# Fitting a nanobody to a helical site on a bacterial sulfatase domain protein

A lone arginine stands out at this site, set in a helix on a surface that otherwise mixes acidic side chains, histidines and exposed hydrophobic residues. The target is a bacterial sulfatase N-terminal domain-containing protein, possibly just one domain of it, and the binder is a nanobody of 113 residues. All structures and binding effects described here come from computation, and none has been measured in an experiment.

Target sequence: MNLFERQTTINDRATALTYQISTVSFALSGLINKDYRLSFRQNLNLILIMTAQQIHLIDRLLHFHDPINRTSIMHRVFIGQARMIAGLWPQFHEKGSLEFFSDKQLEYFQYSDILSDNEIHYPRHSLLWEYGEEIAKTADQSKNHSIILLTSETYRYSYIDNSDMMHFIYG

Starting nanobody: QVQLVESGGGLVQPGRSLRLSCAASGYTFTIFLMAWYRQAPGKQRELVASILYFGFTRYADSVKGRFTISRDNGKNTVYLQMNSLKPEDTAVYYCNVEGLRYWGQGTQVTVSS

Modelled complex:
Amino acid sequence: MNLFERQTTINDRATALTYQISTVSFALSGLINKDYRLSFRQNLNLILIMTAQQIHLIDRLLHFHDPINRTSIMHRVFIGQARMIAGLWPQFHEKGSLEFFSDKQLEYFQYSDILSDNEIHYPRHSLLWEYGEEIAKTADQSKNHSIILLTSETYRYSYIDNSDMMHFIYG
Amino acid sequence: QVQLVESGGGLVQPGRSLRLSCAASGYTFTIFLMAWYRQAPGKQRELVASILYFGFTRYADSVKGRFTISRDNGKNTVYLQMNSLKPEDTAVYYCNVEGLRYWGQGTQVTVSS
């Protein structure tokens, strides 16, 4: 594969991942809004947090699926998401979104396992469980088990169990 | 096997400078995020600075304007330039990459008059 073809492949994969992040975020926030009727600002905060969560999750998955191109793909995803947020919320600015996403990546690297070895229950302290707790808190629904499970299972389905996006990207 | 080797610490007078280095070996690709932490005696380990692959940096408030993090992507090496050192900067400094669970030995920085 020549350099031009490699850069096109990286761009296509980053675009697909950027679209998936937005699709999952919109679907998940819509489901929460159906039951809780969040304010405009709460919804924007949810989109910011969900975006940061998925950026990190995708980075972990690319470590195994495409370690060679991982950094180049994630750079494009990072910038693309910051640009999208600035278009939706101009007061946040592209630089502000990059700062927020960067701080969240450092925070999320603390968690070792995406899922627990014990699959019967979503164990506390797994990455996806902690994501659910964060979303519930952001929705002013701290410890709401329904939101926690909805969030963690949506991410598990979208990226892990029924890996449609990873199958689409890598076959 | 990923290995982290910190160096560049020492005993210096207040107001002086030190430059820390950390080489990460065992990687065949560019590391996405590299960071410096520090731990003073009897205290918890705290983040000092972090840097992404494309150069975006973050700093703890206590070191902003005095410390500069940088990296050499070709060598998977991160640096910390520490200027205007203060006694409260005294600590063992550790590097870390992408949340690795283990820590190297660190490098001691002691700022004393």

Numbering runs sequentially along each chain, with no antibody numbering scheme. The arginine is the target's Arg70, and it begins in a salt bridge with Glu98 of the binder's CDR3. CDR1 reaches from the target's His63 and Pro67 across to Phe109, while CDR2 covers its Phe78 and the helix carrying Glu99 and Asp103. Each mutant is built on, and compared with, the best design so far, which we call the template.

## 1. Phe54Tyr

Swapping Phe54 for tyrosine puts the mutant behind in the prediction. In the template, this CDR2 ring lies against the target's His75 and Phe78. Tyrosine adds only a hydroxyl, yet the mutant cannot be placed on the target with confidence. Perhaps the hydroxyl has to shed water without finding a hydrogen-bond partner, though with no reliable pose that remains an inference.

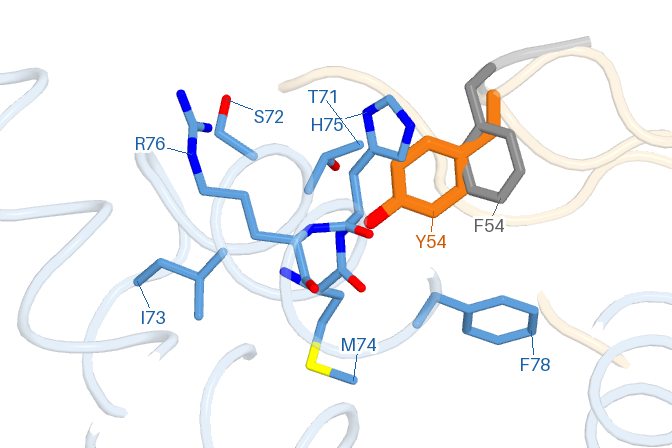
Phe54Tyr laid onto the template's pose near the target's His75 and Phe78, with the old side chain in gray, the new one in orange and target residues in blue. Throughout, dashed lines are the polar contacts of just the one model drawn; a bond that most other predictions lack is treated as absent in the text.

## 2. Phe32Met + Leu52Ser + Phe54Leu

The triple mutant Phe32Met + Leu52Ser + Phe54Leu comes out behind in the prediction. All three original side chains converge on the target's Phe78, and the binder's Phe32, in CDR1, also touches Thr71 and Met74. The swaps remove two rings and turn a leucine small and polar, and no dependable pose remains. Thinning the hydrophobic cover over Phe78 is a plausible cause, but this mutant cannot apportion the blame.

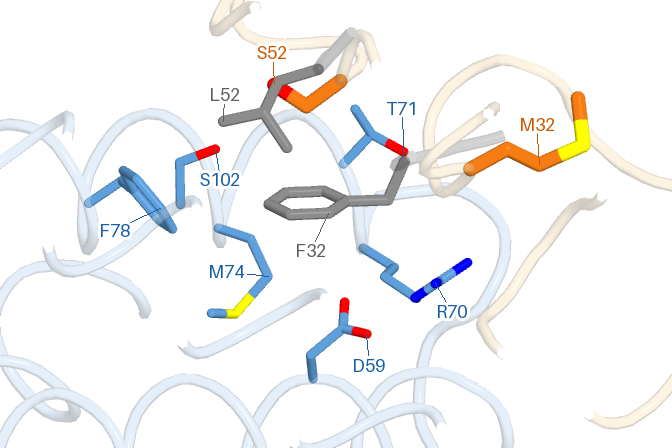
Phe32Met and Leu52Ser laid onto the template's pose, with target residues including Thr71, Met74 and Phe78.

## 3. Arg101Tyr

With Arg101Tyr, the prediction places the mutant behind the template. The CDR3 arginine forms a hydrogen bond to Ser112 in a target loop, and once it becomes tyrosine the binding mode is uncertain. A rigid ring may fit poorly where a flexible chain lay. The result does not establish that the hydrogen bond itself matters.

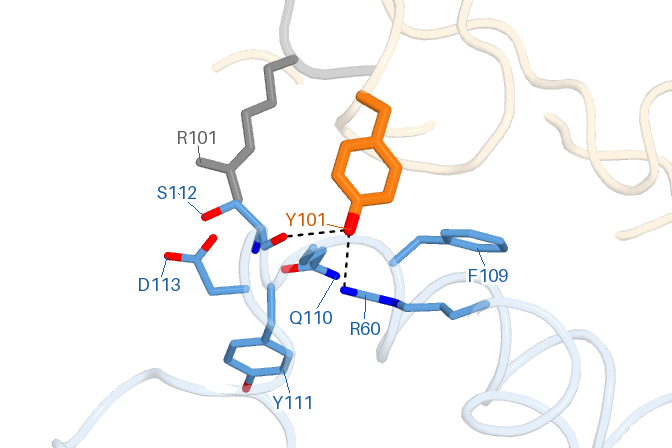
Arg101Tyr beside the target's Phe109, Gln110, Ser112 and Asp113.

## 4. Leu33Arg

Leu33Arg falls behind in the prediction. The CDR1 leucine rests on the target's Leu106 and Phe109, an exposed hydrophobic pair about one helical turn apart. With arginine there, the model finds no convincing arrangement of the complex. A long, charged side chain is probably hard to accommodate against this patch.

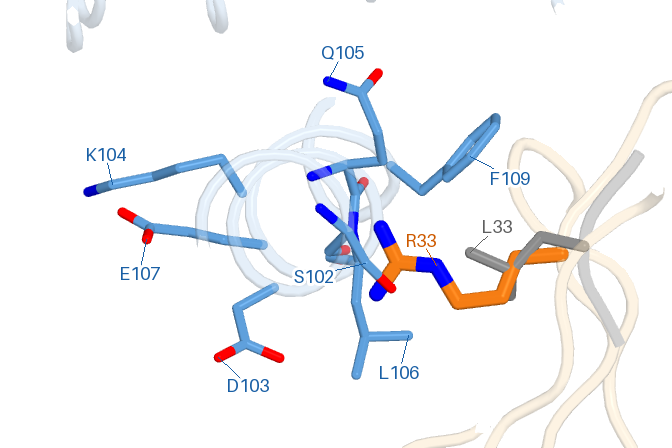
Leu33Arg laid onto the template's pose, facing the target helix that carries Leu106 and Phe109.

## 5. Phe56Lys + Arg58Tyr + Gly99Met

Together, Phe56Lys + Arg58Tyr + Gly99Met leave the mutant behind in the prediction. In the template's CDR2, Phe56 lies over the target's Leu98, Glu99 and Ser102, and Arg58 forms salt bridges with the target's Glu99 and Asp103. The binder's Gly99, in CDR3, only grazes Phe109.

The mutant has no trustworthy pose. It gives up a ring, removes the arginine's charge and adds bulk where there was no side chain, and any of these could be responsible.

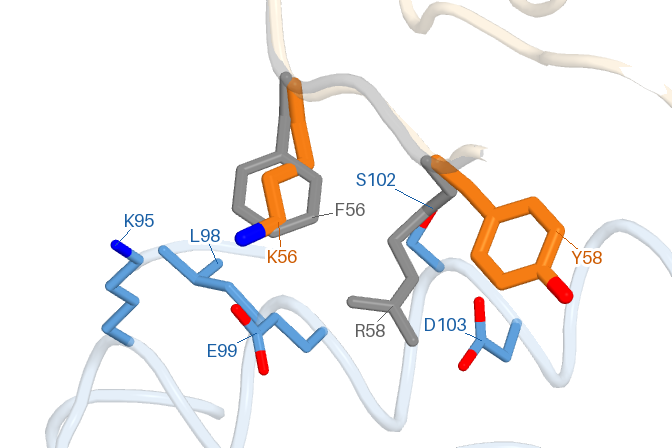
Phe56Lys and Arg58Tyr laid onto the template's pose near the target's Leu98, Glu99, Ser102 and Asp103.

## 6. Phe54Leu

On its own, Phe54Leu also ends up behind in the prediction. Leucine stays hydrophobic but lacks the flat face that phenylalanine offers the target's His75 and Phe78, and the pose again becomes uncertain. This swap is therefore enough to cause a setback without its companions from the second mutant. Taken with the tyrosine result, it suggests that the position wants an aromatic ring with no polar tip.

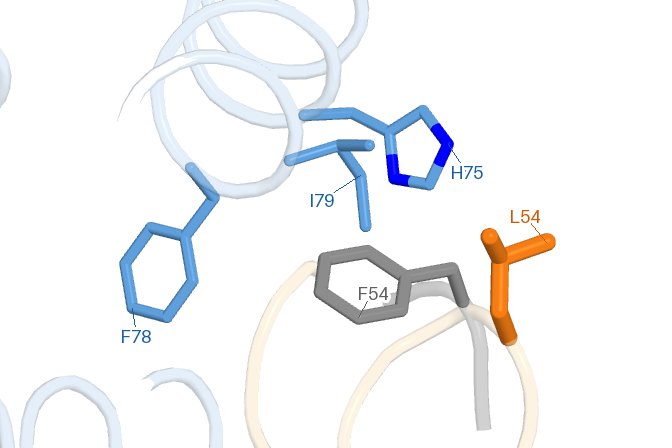
Phe54Leu next to the target's His75, Phe78 and Ile79.

## 7. Thr30Asp + Glu98Asp + Arg101Thr

The combination Thr30Asp + Glu98Asp + Arg101Thr comes out ahead in the prediction and becomes the template. In CDR1, Thr30 only brushed the target's Thr71, whereas Asp30 sits against it and makes a backbone hydrogen bond. In CDR3, the shorter Asp98 keeps the salt bridge and lies against the target's Arg70, but leaves Phe109. Thr101 has no lasting contact, so the hydrogen bond to Ser112 is evidently dispensable in this setting.

The whole pose shifts as well. The binder's Phe32 picks up the target's Asp59 and Gln105, and framework Leu47 moves from Leu106 to Gln110. Its Leu52 leaves Phe78, and its Arg58 slips away from the target's Glu99. A closer fit around Arg70 and Thr71 may underlie the gain, but no single swap can take the credit.

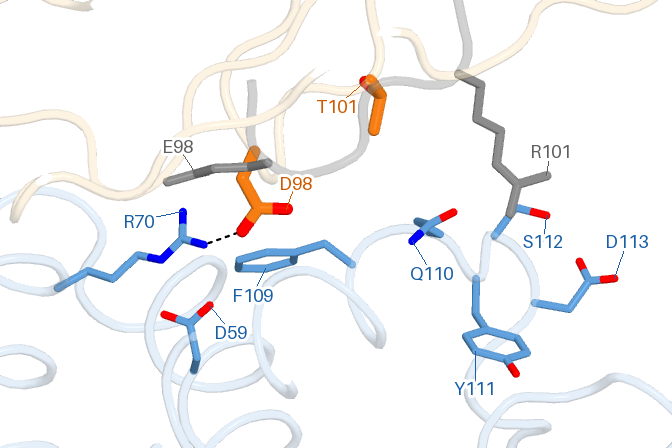
Glu98Asp and Arg101Thr, with target residues including Arg70, Phe109 and Ser112.

## 8. Phe32Leu

Phe32Leu moves the design ahead in the prediction and is carried forward. The template's ring is surrounded by the target's Asp59, Arg70, Thr71, Met74, Phe78 and Gln105. Leucine keeps Arg70 and Met74, lets the others go and reaches Phe109.

A longer list of neighbours need not mean a better fit. The ring may have been crowded among partly polar residues, while the smaller branched chain can settle toward a hydrophobic partner.

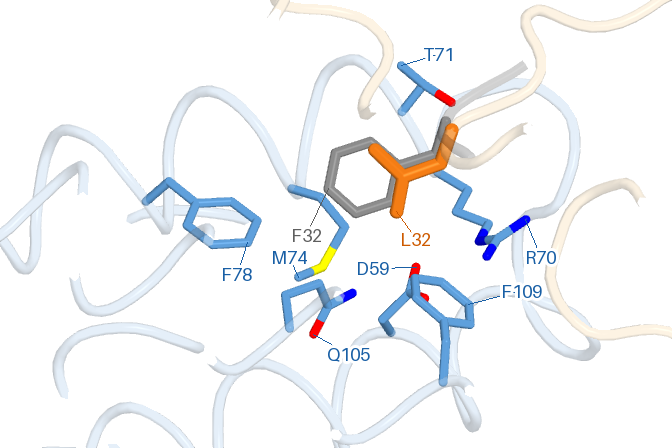
Phe32Leu among the target's Asp59, Arg70, Thr71, Met74, Phe78, Gln105 and Phe109.

## 9. Phe29Arg

The prediction puts Phe29Arg behind the template. The CDR1 phenylalanine covers Pro67 and Ile68 in a target loop. Arginine abandons both for the target's His63, which it touches and hydrogen-bonds. That exposed polar bond competes with water and probably cannot repay the loss of nonpolar contact.

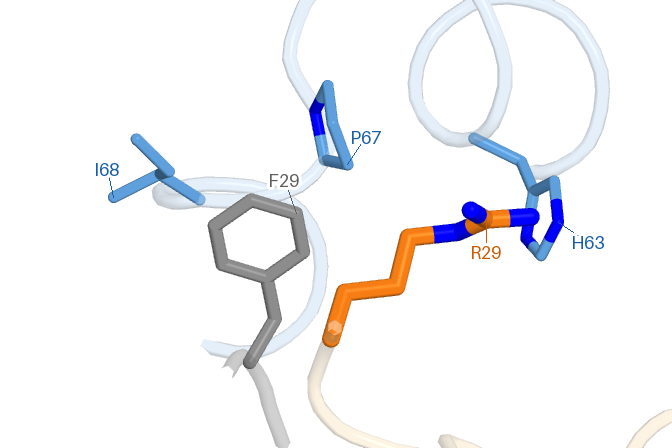
Phe29Arg near the target's His63, Pro67 and Ile68.

## 10. Arg58Lys

Arg58Lys preserves the charge but comes out behind in the prediction. The arginine lies along the target's Leu106 and forms a salt bridge with Asp103. Lysine keeps the Leu106 contact and loses the bridge. It seems that positive charge alone is insufficient, and that reaching Asp103 takes the length and broad guanidinium group of arginine.

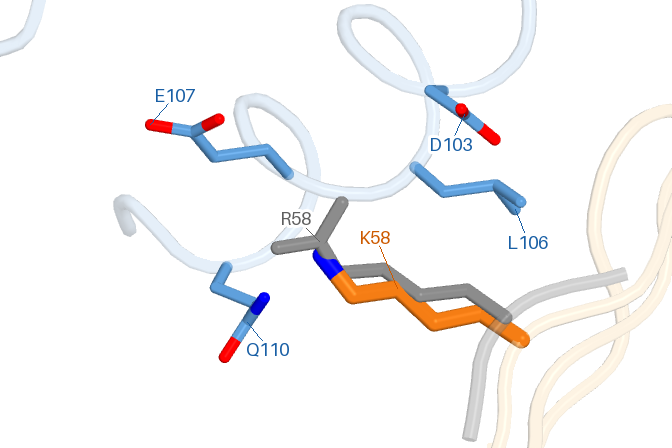
Arg58Lys beside the target's Asp103, Leu106, Glu107 and Gln110.

## 11. Leu52Glu

Leu52Glu drops far behind in the prediction. In the current template, this CDR2 leucine nestles against the target's Ser102 and Leu106, and the glutamate mutant yields no reliable pose. The likely problem is a carboxylate pushed into a largely nonpolar contact, on a helix that already carries several acidic residues. The earlier serine here fits a preference for hydrophobic side chains, although it was never tested alone.

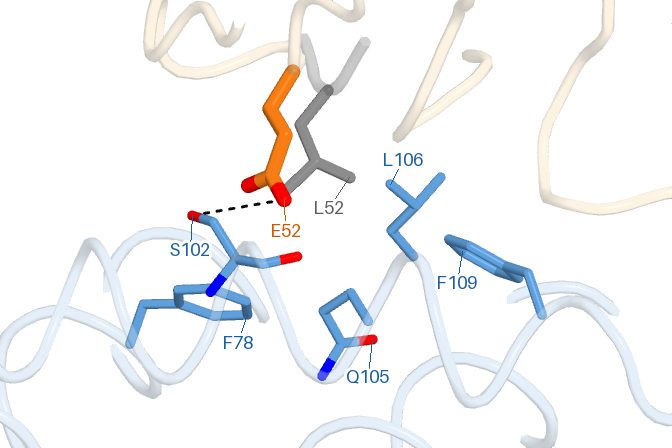
Leu52Glu, with the target's Phe78, Ser102, Gln105, Leu106 and Phe109.

## 12. Phe29Trp

Enlarging the ring with Phe29Trp leaves the mutant behind in the prediction. Tryptophan covers the target's Pro67 and Ile68 just as phenylalanine does, so the local contacts do not explain the result. Elsewhere, the binder's Phe54 loses touch with the target's Phe78. The larger ring may nudge the nanobody enough to loosen that aromatic pairing.

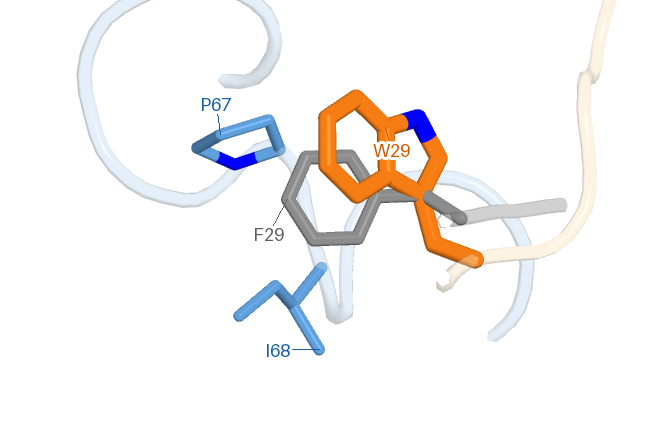
Phe29Trp at the target's Pro67 and Ile68.

## 13. Leu33Ser

Leu33Ser comes out far ahead in the prediction, making this mutant the new template. Leucine touched the target's Leu106 and Phe109, while serine touches only Phe109. The gains appear elsewhere: the binder's Ser50 now meets Leu106, its Tyr27 forms a hydrogen bond to His63, and its Asp30 gains a hydrogen bond to Thr71.

Leucine opposite a hydrophobic patch looks like a natural match, but it may have been propping the surfaces apart. A small side chain would let its neighbours close in, which also fits the earlier result with bulky arginine.

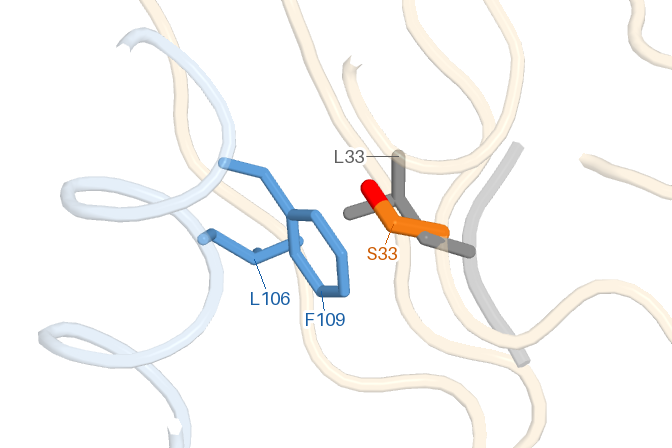
Leu33Ser opposite the target's Leu106 and Phe109.

## 14. Thr57Trp

With Thr57Trp, the design lands far behind in the prediction. The CDR2 threonine only skims the target's Leu106, and tryptophan finds no stable partner on the target at all.

The surrounding contacts rearrange. The binder's Leu52 gains Phe78 and Gln105, and its Phe54 gains Met74. However, its Tyr27 loses the hydrogen bond to His63, Phe29 leaves Ile68, and Ser50 leaves Leu106. The harm thus looks indirect, with the bulky ring perhaps altering CDR2 and undoing part of the fit that came with Ser33.

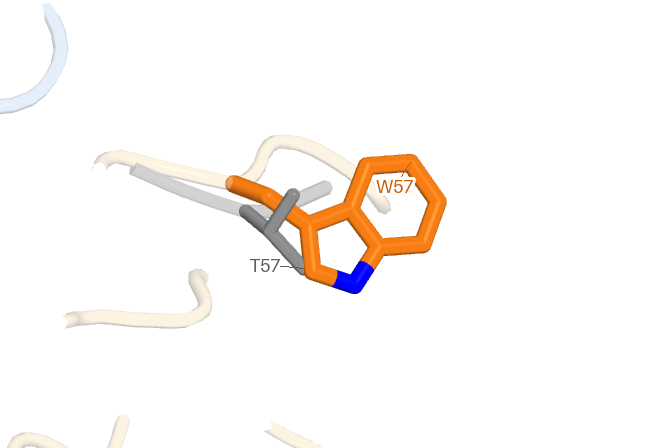
Thr57Trp with the template laid onto the mutant's pose, where no target residue is close enough to be drawn.

## 15. Ser33Arg

Ser33Arg finishes far behind the template in the prediction. Serine tucks against the target's Phe109, whereas arginine once more leaves the complex without a credible pose. Across the residues tried here, serine is favored over leucine, and leucine over arginine. Limited room is the simplest reading, with burial of a charge as a possible further cost.

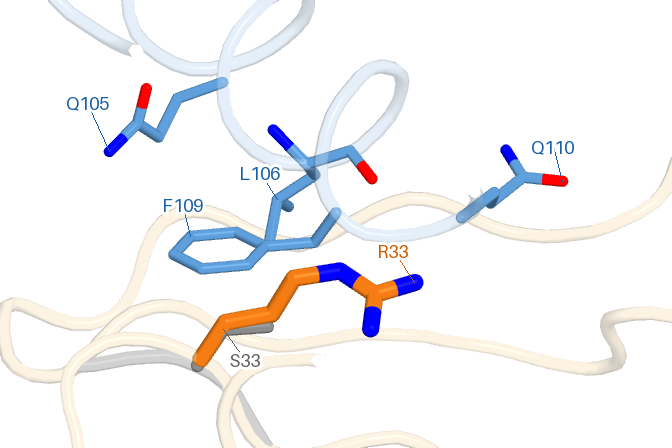
Ser33Arg laid onto the template's pose near the target's Gln105, Leu106, Phe109 and Gln110.

## What the target wants from a binder

The best design is the thirteenth mutant, which carries Thr30Asp + Phe32Leu + Leu33Ser + Glu98Asp + Arg101Thr. It comes out far ahead of the starting nanobody in the prediction, and its interface is modelled with confidence.

Final nanobody: QVQLVESGGGLVQPGRSLRLSCAASGYTFDILSMAWYRQAPGKQRELVASILYFGFTRYADSVKGRFTISRDNGKNTVYLQMNSLKPEDTAVYYCNVDGLTYWGQGTQVTVSS

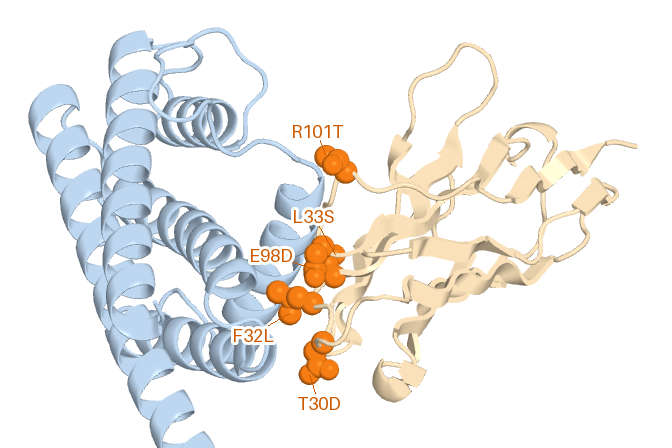
The final complex, with the target in pale blue, the binder in pale orange and the side chains that differ from the start as orange spheres.

The predictions favor phenylalanine at two binder positions: 29, over the target's Pro67 and Ile68, and 54, against its Thr71, His75 and Phe78. Opposite the target's Phe109 they favor restraint in size, with leucine at 32 and a small serine at 33. Binder position 52 is best left as leucine, against Ser102 and Leu106. The binder's Tyr53 on Thr71 and Phe56 on Glu99 and Ser102 extend the interface, though neither was varied alone.

Among the polar contacts, the predictions favor arginine at binder position 58 for the salt bridge to Asp103. The best design also pairs its Asp98 with the target's Arg70, Asp30 with Thr71 and Tyr27 with His63, although their separate contributions are unknown. Position 101 can do without a target contact.

The changes to avoid, by these predictions, are charge against the nonpolar patches at binder positions 29, 33 and 52, tryptophan at 29 or 57, tyrosine at 101, lysine at 58, and either adding a hydroxyl or losing the ring at 54.